User: The target is the heme biosynthesis protein HemY from Bacillaceae.

Target sequence: MNITITGKAINELNKKIGEQNGILKIKYEIDDNEFFGCAGGIPTLWFVSSAEENNDQLFDTNNRAVLMEKSKLLFFEKELKIDFSNAANSFQLVSPERIINGRMAFINKVK

Starting nanobody, numbered sequentially along the chain: QVQLQESGGGLVQAGGSLRLSCAASGYIDNIYSMFWYRQAPGKEREFVAAIKSDGSYKYADSVKGRFTISRDNAKNTVYLQMNSLKPEDTAVYYCAAAQLVRGLYYIYWGQGTQVTVSS

Structure prediction before any mutation:
Amino acid sequence: MNITITGKAINELNKKIGEQNGILKIKYEIDDNEFFGCAGGIPTLWFVSSAEENNDQLFDTNNRAVLMEKSKLLFFEKELKIDFSNAANSFQLVSPERIINGRMAFINKVK
Amino acid sequence: QVQLQESGGGLVQAGGSLRLSCAASGYIDNIYSMFWYRQAPGKEREFVAAIKSDGSYKYADSVKGRFTISRDNAKNTVYLQMNSLKPEDTAVYYCAAAQLVRGLYYIYWGQGTQVTVSS
Repeated sequence: MNITITGKAINELNKKIGEQNGILKIKYEIDDNEFFGCAGGIPTLWFVSSAEENNDQLFDTNNRAVLMEKSKLLFFEKELKIDFSNAANSFQLVSPERIINGRMAFINKVK
Repeated sequence: QVQLQESGGGLVQAGGSLRLSCAASGYIDNIYSMFWYRQAPGKEREFVAAIKSDGSYKYADSVKGRFTISRDNAKNTVYLQMNSLKPEDTAVYYCAAAQLVRGLYYIYWGQGTQVTVSS
């Protein structure tokens, strides 16, 4: 898994996180598998205080390291980019060939 | 790629009705589910309704009995009929679609349509 973070995304992360201590995570949120198929979900960007020991794996990037759920890695392409769209005022998760989620929510879970 | 275009938003008085439309175009094969979400200023985006390709559907509790989701498969269009509107329904409404391509899920979003409910 190769993850990069664009300059626009880094700037927006710094604005939203500031000096808080935590770890960035791509969370694969499952609402109800009846509506996303048997294994589908919506990628969401979380900021968390710690990794879940048994299911999180840490990946280095060109900026902040990023957690992903081991059990969900198979749903992602091997190359990922975290970007920010000024037009949508939203983070995006993209691959070399497609936008995976063009309106990726950011959720701060750190106190 | 899938393009989604919402329409039908606007200003309406409390108790009124609006019908939102979401037309899908582009590479629309294997769209499994389509959704309505909404986001009010200062709030997180919330689920409103969903419809699967087989016609099954789901609603958020806050809209049950007032909103109806439907689909016109020939036009690749999903509708949200919103009745008995309340000021609390004021938000930007987003259409979304989930597509399955070779075991990978992709989520597409429209640009959003503003719904404003005045008292």

Model: All structures here, and all verdicts on whether binding rises, falls or holds, are computed rather than measured.

User: What does K58->D in the binder's CDR2 do?

Model: This mutant is predicted to bind far more weakly than the start, which remains the working design. K58 forms a salt bridge with target D32 and lies against target F35. The mutant has no reliable modelled pose, but aspartate plausibly turns that attraction into repulsion.

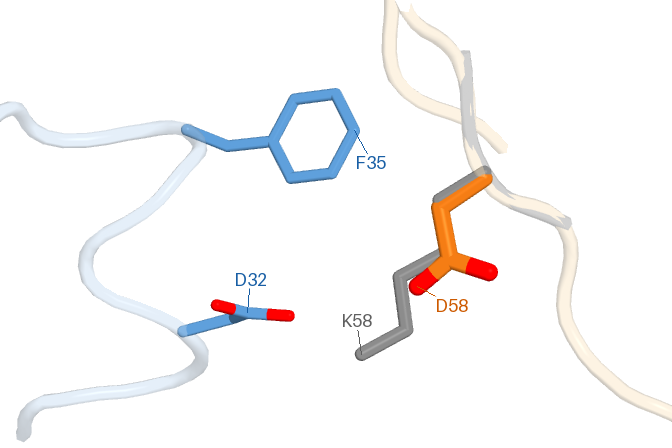
K58->D laid onto the starting pose, with the old side chain gray, the new one orange, and target D32 and F35 blue. Each close-up shows one of several predicted models, with close polar atoms joined by dashes; only those that persist from model to model count as bonds in the text.

User: What about Y105->V in CDR3?

Model: It is predicted to bind more tightly and becomes the working design. Tyrosine touches target F36 and G40, whereas valine sits against target Y28 and F75 and makes a backbone-to-backbone hydrogen bond with F75. The smaller side chain may let the loop settle close enough to pair backbones.

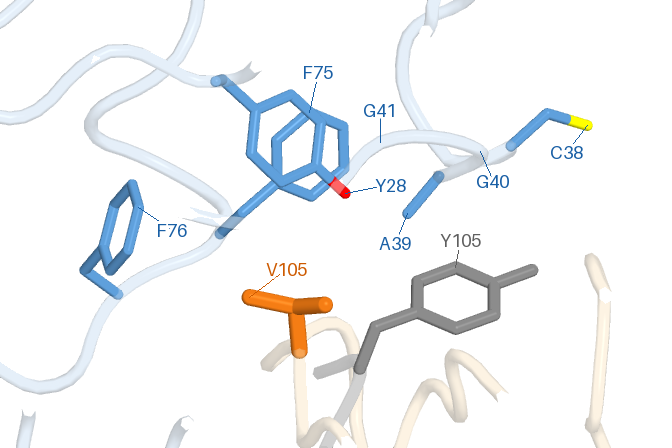
Y105->V among target Y28, G40, F75 and F76.

User: And V105->F + Y106->D, both in CDR3?

Model: The pair is predicted to bind much more weakly, so it is dropped. It replaces the valine beside target F75 and a tyrosine that hydrogen-bonds to target E77 and rests on R98 and I100. Bulk at 105 may hurt, but no dependable pose emerges, and the two effects cannot be separated.

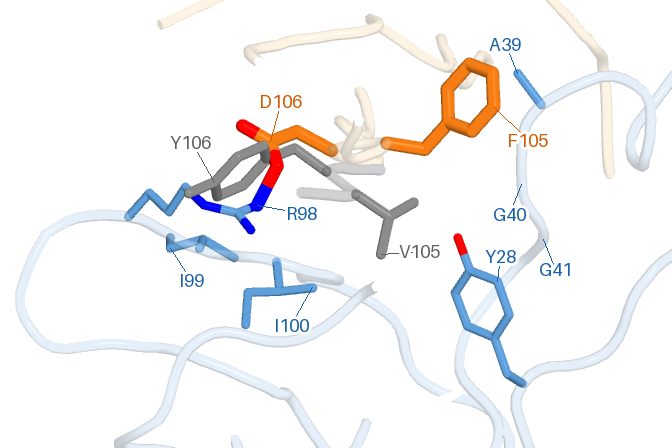
V105->F + Y106->D near target Y28, R98 and I100.

User: How does Y106->D + I107->E fare?

Model: Far weaker binding is predicted, again without a trustworthy pose. In the working design, CDR3's I107 nestles against target I42, P43 and N101 and pairs its backbone with target I100. A charge in that largely nonpolar spot is probably costly, though neither mutation is isolated.

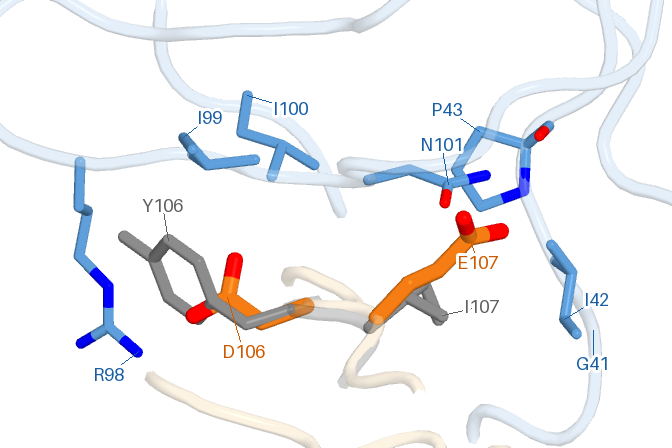
Y106->D + I107->E laid onto the working design's pose, near target I42, P43, R98 and I100.

User: What happens with A96->T + L100->I in CDR3?

Model: Predicted binding is about the same, and the working design stays. Neither residue at 96 makes lasting target contact. L100 touches target A39, while isoleucine only grazes target F36 and G37. Contacts appear elsewhere, including a backbone hydrogen bond between binder I107 and target G102, without a clear net benefit.

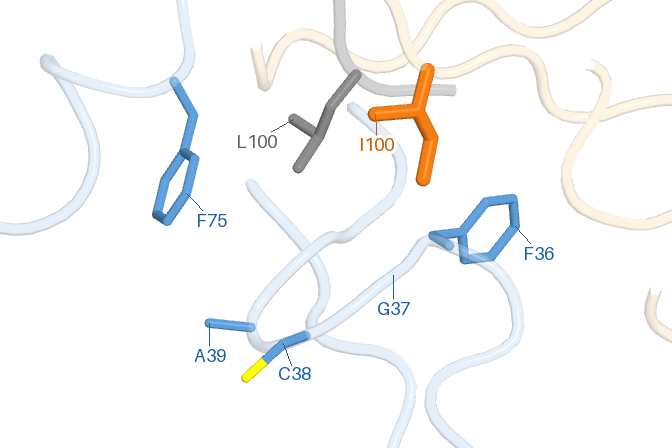
L100->I beside target F36, G37 and A39.

User: And Y106->E alone?

Model: This mutant is predicted to bind far more weakly and is set aside. It gives up tyrosine's hydrogen bond to target E77 and its packing against R98 and I100. With no credible pose, the contacts cannot explain why glutamate fails to compensate near the positive R98.

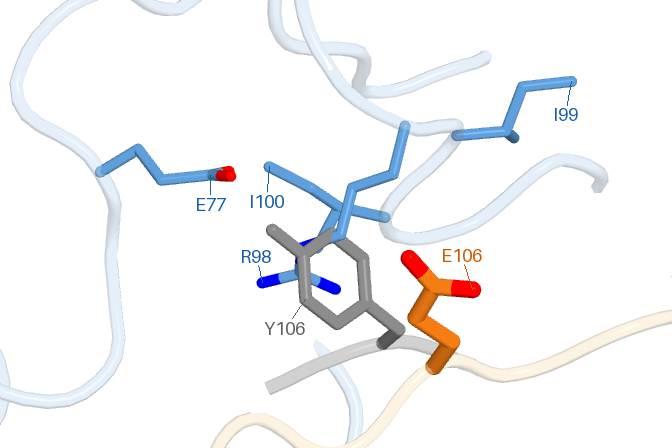
Y106->E with target E77, R98 and I100.

User: What about Y32->I + V105->Y?

Model: Together they are predicted to bind more weakly, so neither is kept. CDR1 position 32 only brushes the target before and after. Tyrosine at 105 lies on target A39 and G40, losing valine's contacts with Y28 and F75, including the backbone bond. That fits the earlier comparison at 105 alone.

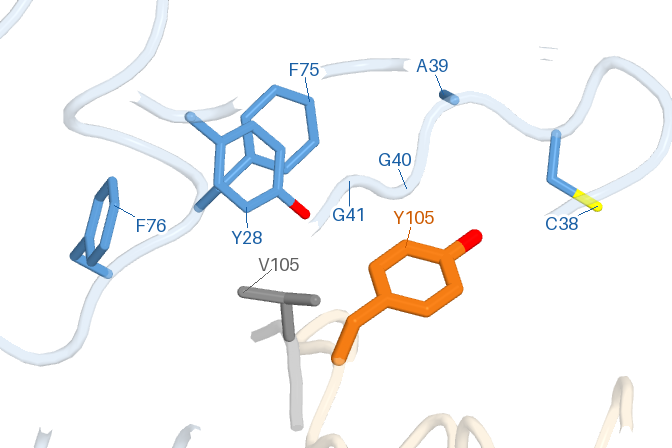
V105->Y among target Y28, A39, G40 and F75.

User: How about V105->A?

Model: Binding is predicted to be essentially unchanged, and valine stays. Alanine loses the packing against target F75 but keeps the backbone bond to it and still touches target Y28. This suggests that backbone pairing matters more here than valine's extra carbons.

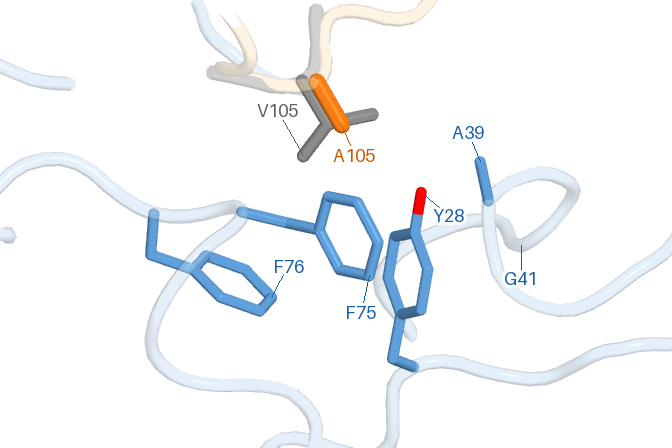
V105->A near target Y28, F75 and F76.

User: What does S33->T + S56->A do?

Model: The mutant is predicted to bind more tightly, and both mutations join the working design. In CDR1, S33 merely skims target G40, while threonine rests against target F36. In CDR2, S56 has no steady partner, while alanine meets target F35, whose backbone also gains a hydrogen bond from binder K52. Better nonpolar contact with these rings may explain the joint gain.

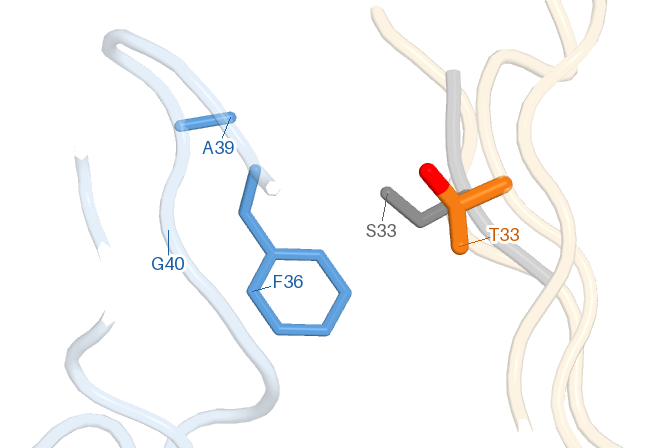
S33->T beside target F36, A39 and G40.

User: And T33->V + Y106->D?

Model: Weaker binding is predicted, leaving the working design as it is. Valine loses threonine's contact with target F36. Aspartate trades tyrosine's packing and its bond to target E77 for a salt bridge with target R98, which loses its hydrogen bond to binder Y108. Binder E44 gains a salt bridge to target K16, but binder R45 approaches the likewise positive target R103. Which change tips the balance is unclear.

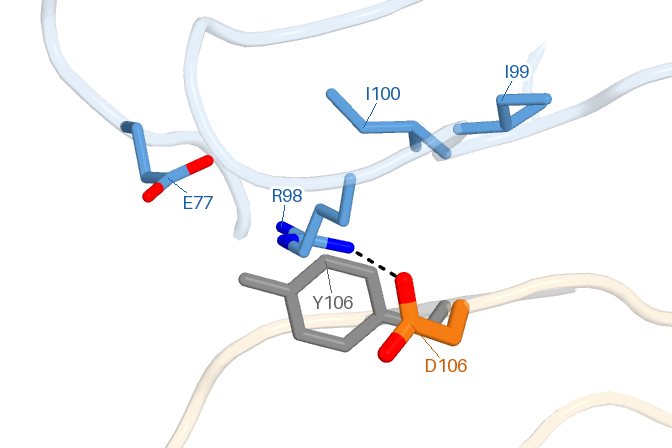
Y106->D with target E77, R98 and I100.

User: What comes of Y32->R + I107->P?

Model: This pair is predicted to bind much more weakly and is discarded. Y32 lies against target A39 in the working design, and I107 pairs backbones with target I100. Proline lacks an amide hydrogen and could disrupt that pairing, but there is no reliable pose to check, and arginine may contribute.

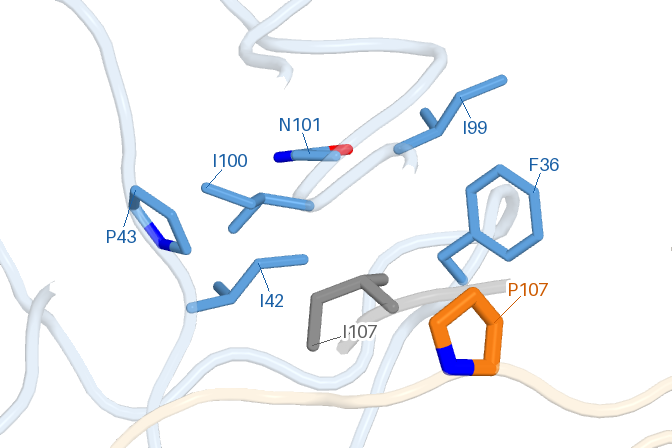
I107->P near target I42, P43, I100 and N101.

User: How does A56->S + V105->Y compare?

Model: It is predicted to bind far more weakly than the working design, which stands. Serine keeps only a trace of alanine's contact with target F35, and binder T33 leaves target F36. Tyrosine hydrogen-bonds to the backbone of target C38 and touches A39 and G40, but the pairing with target F75 disappears. Both aromatic patches seem to suffer.

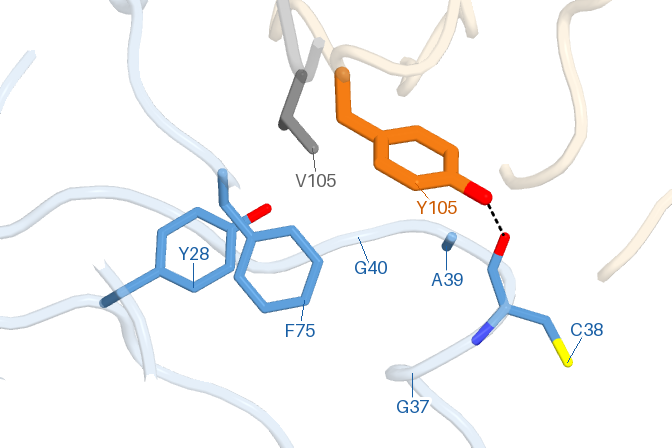
V105->Y among target C38, A39, G40 and F75.

User: What about T33->G + Y106->D?

Model: This mutant is predicted to bind more tightly and becomes the working design. Glycine only grazes target F36, and D106 again swaps tyrosine's contacts for a salt bridge with target R98. Binder Y32 gains a hydrogen bond to the target G41 backbone, binder F35 reaches target I30, and binder E44 meets target K16. Losses include binder K58's salt bridge to target D32.

The mutant differs from T33->V + Y106->D only at 33, so glycine is favored over valine in this setting, perhaps because it leaves room for its neighbors to settle.

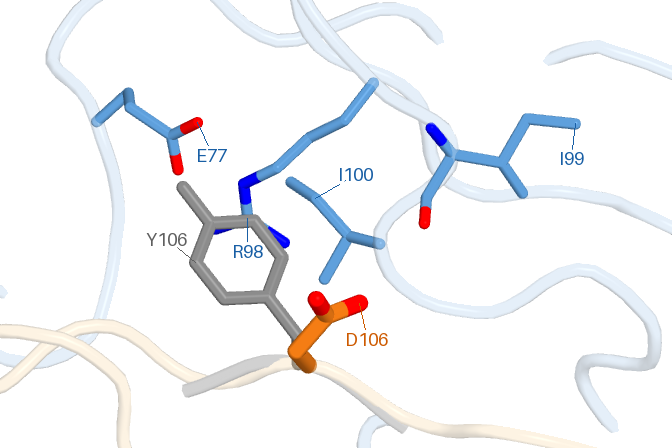
Y106->D beside target E77, R98 and I100.

User: And G33->D + D106->F?

Model: Predicted binding is much weaker, so neither carries forward. Phenylalanine lies against target R98 and I100 but cannot form the salt bridge, while D33 skims target G40 and G41 instead of F36. Binder K58 regains target D32, and binder E44 loses its packing against target K16. The missing charge at 106, the added one at 33, or both could be responsible.

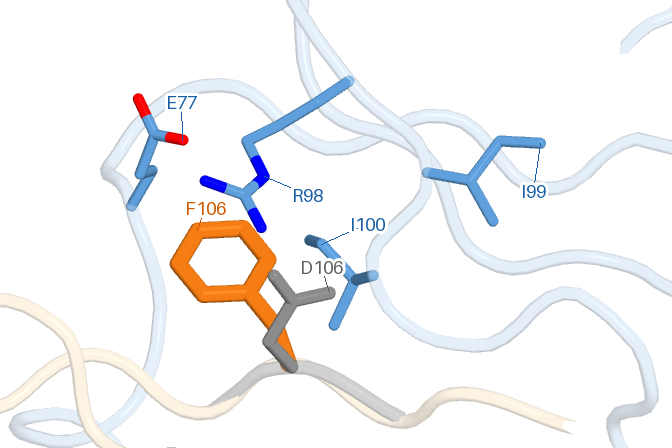
D106->F with target E77, R98 and I100.

User: What does F35->V in the binder's CDR1 do?

Model: It is predicted to bind more weakly, and phenylalanine stays. The ring spans target I30, F36 and I42, whereas valine misses I30, probably because it is too short to cover this hydrophobic patch. Binder E44's packing against target K16 also goes.

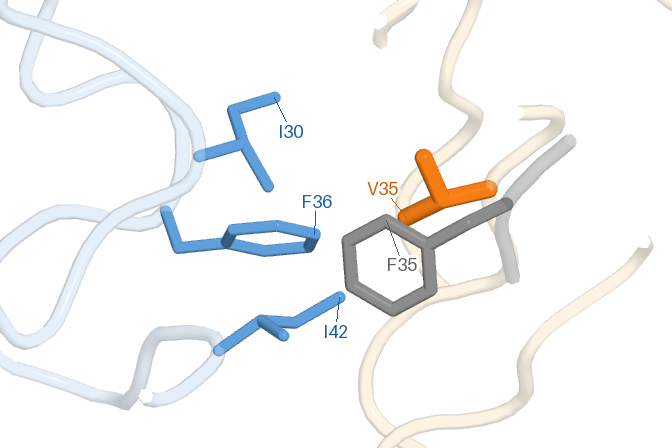
F35->V against target I30, F36 and I42.

User: How about Y32->W + Y57->S?

Model: The pair is predicted to bind far more weakly and is not kept. Tryptophan still touches target F36, G40 and G41 but loses tyrosine's hydrogen bonds to target Y28 and the G41 backbone. CDR2 position 57 hardly contacts target F35 either way. The lost bonds are a plausible cause, though a role for 57 cannot be excluded.

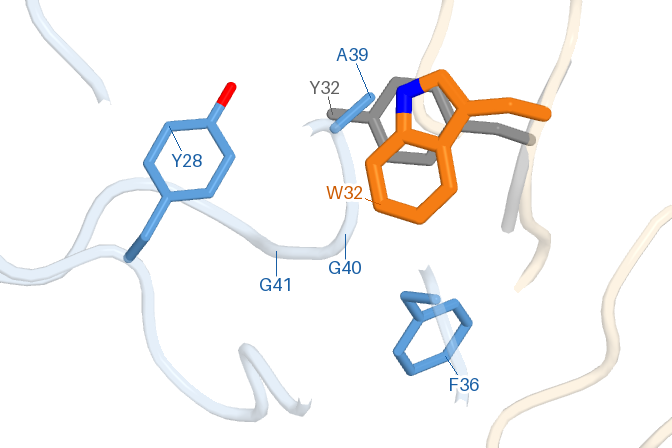
Y32->W among target Y28, F36, G40 and G41.

User: Which design comes out best overall?

Model: The one carrying S33->G + S56->A + Y105->V + Y106->D relative to the start. It is predicted to bind far more tightly than the starting nanobody, with a confidently modelled interface.

Its sequence: QVQLQESGGGLVQAGGSLRLSCAASGYIDNIYGMFWYRQAPGKEREFVAAIKSDGAYKYADSVKGRFTISRDNAKNTVYLQMNSLKPEDTAVYYCAAAQLVRGLVDIYWGQGTQVTVSS

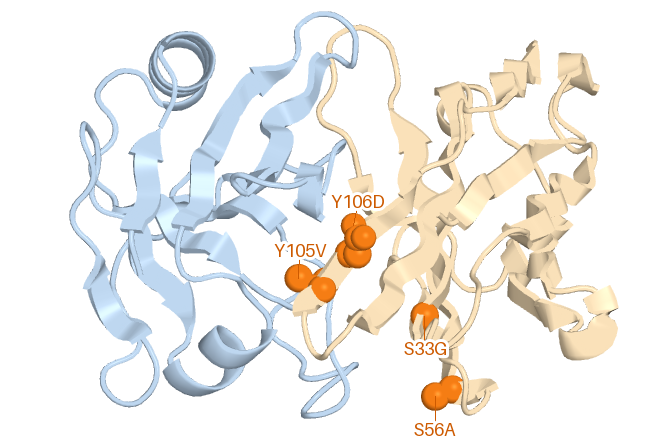
The whole final complex, with the target pale blue, the binder pale orange, and side chains that differ from the start as orange spheres.

User: What does this target want from a binder?

Model: The predictions favor a CDR3 that pairs its backbone with target F75 and I100. That goes with a small nonpolar residue, valine or alanine, at 105, and isoleucine at 107 against target I42 and P43. Aspartate at 106, facing target R98, is favored in combination with glycine at 33.

In CDR1, they favor a hydrogen-bonding tyrosine at 32 and phenylalanine at 35 to span the hydrophobic patch. In CDR2, they favor lysine at 58 near acidic target D31 and D32, while alanine at 56 has support only from paired mutations. The modelled framework contributes too, with binder E44 forming a salt bridge to target K16 and binder W109 hydrogen-bonding to target N101.

Single mutations argue against aspartate at binder position 58, valine at 35, tyrosine at 105 and glutamate at 106. Less directly, predictions for pairs discourage replacing Y32, or placing aspartate at 33, phenylalanine at 105, or glutamate or proline at 107.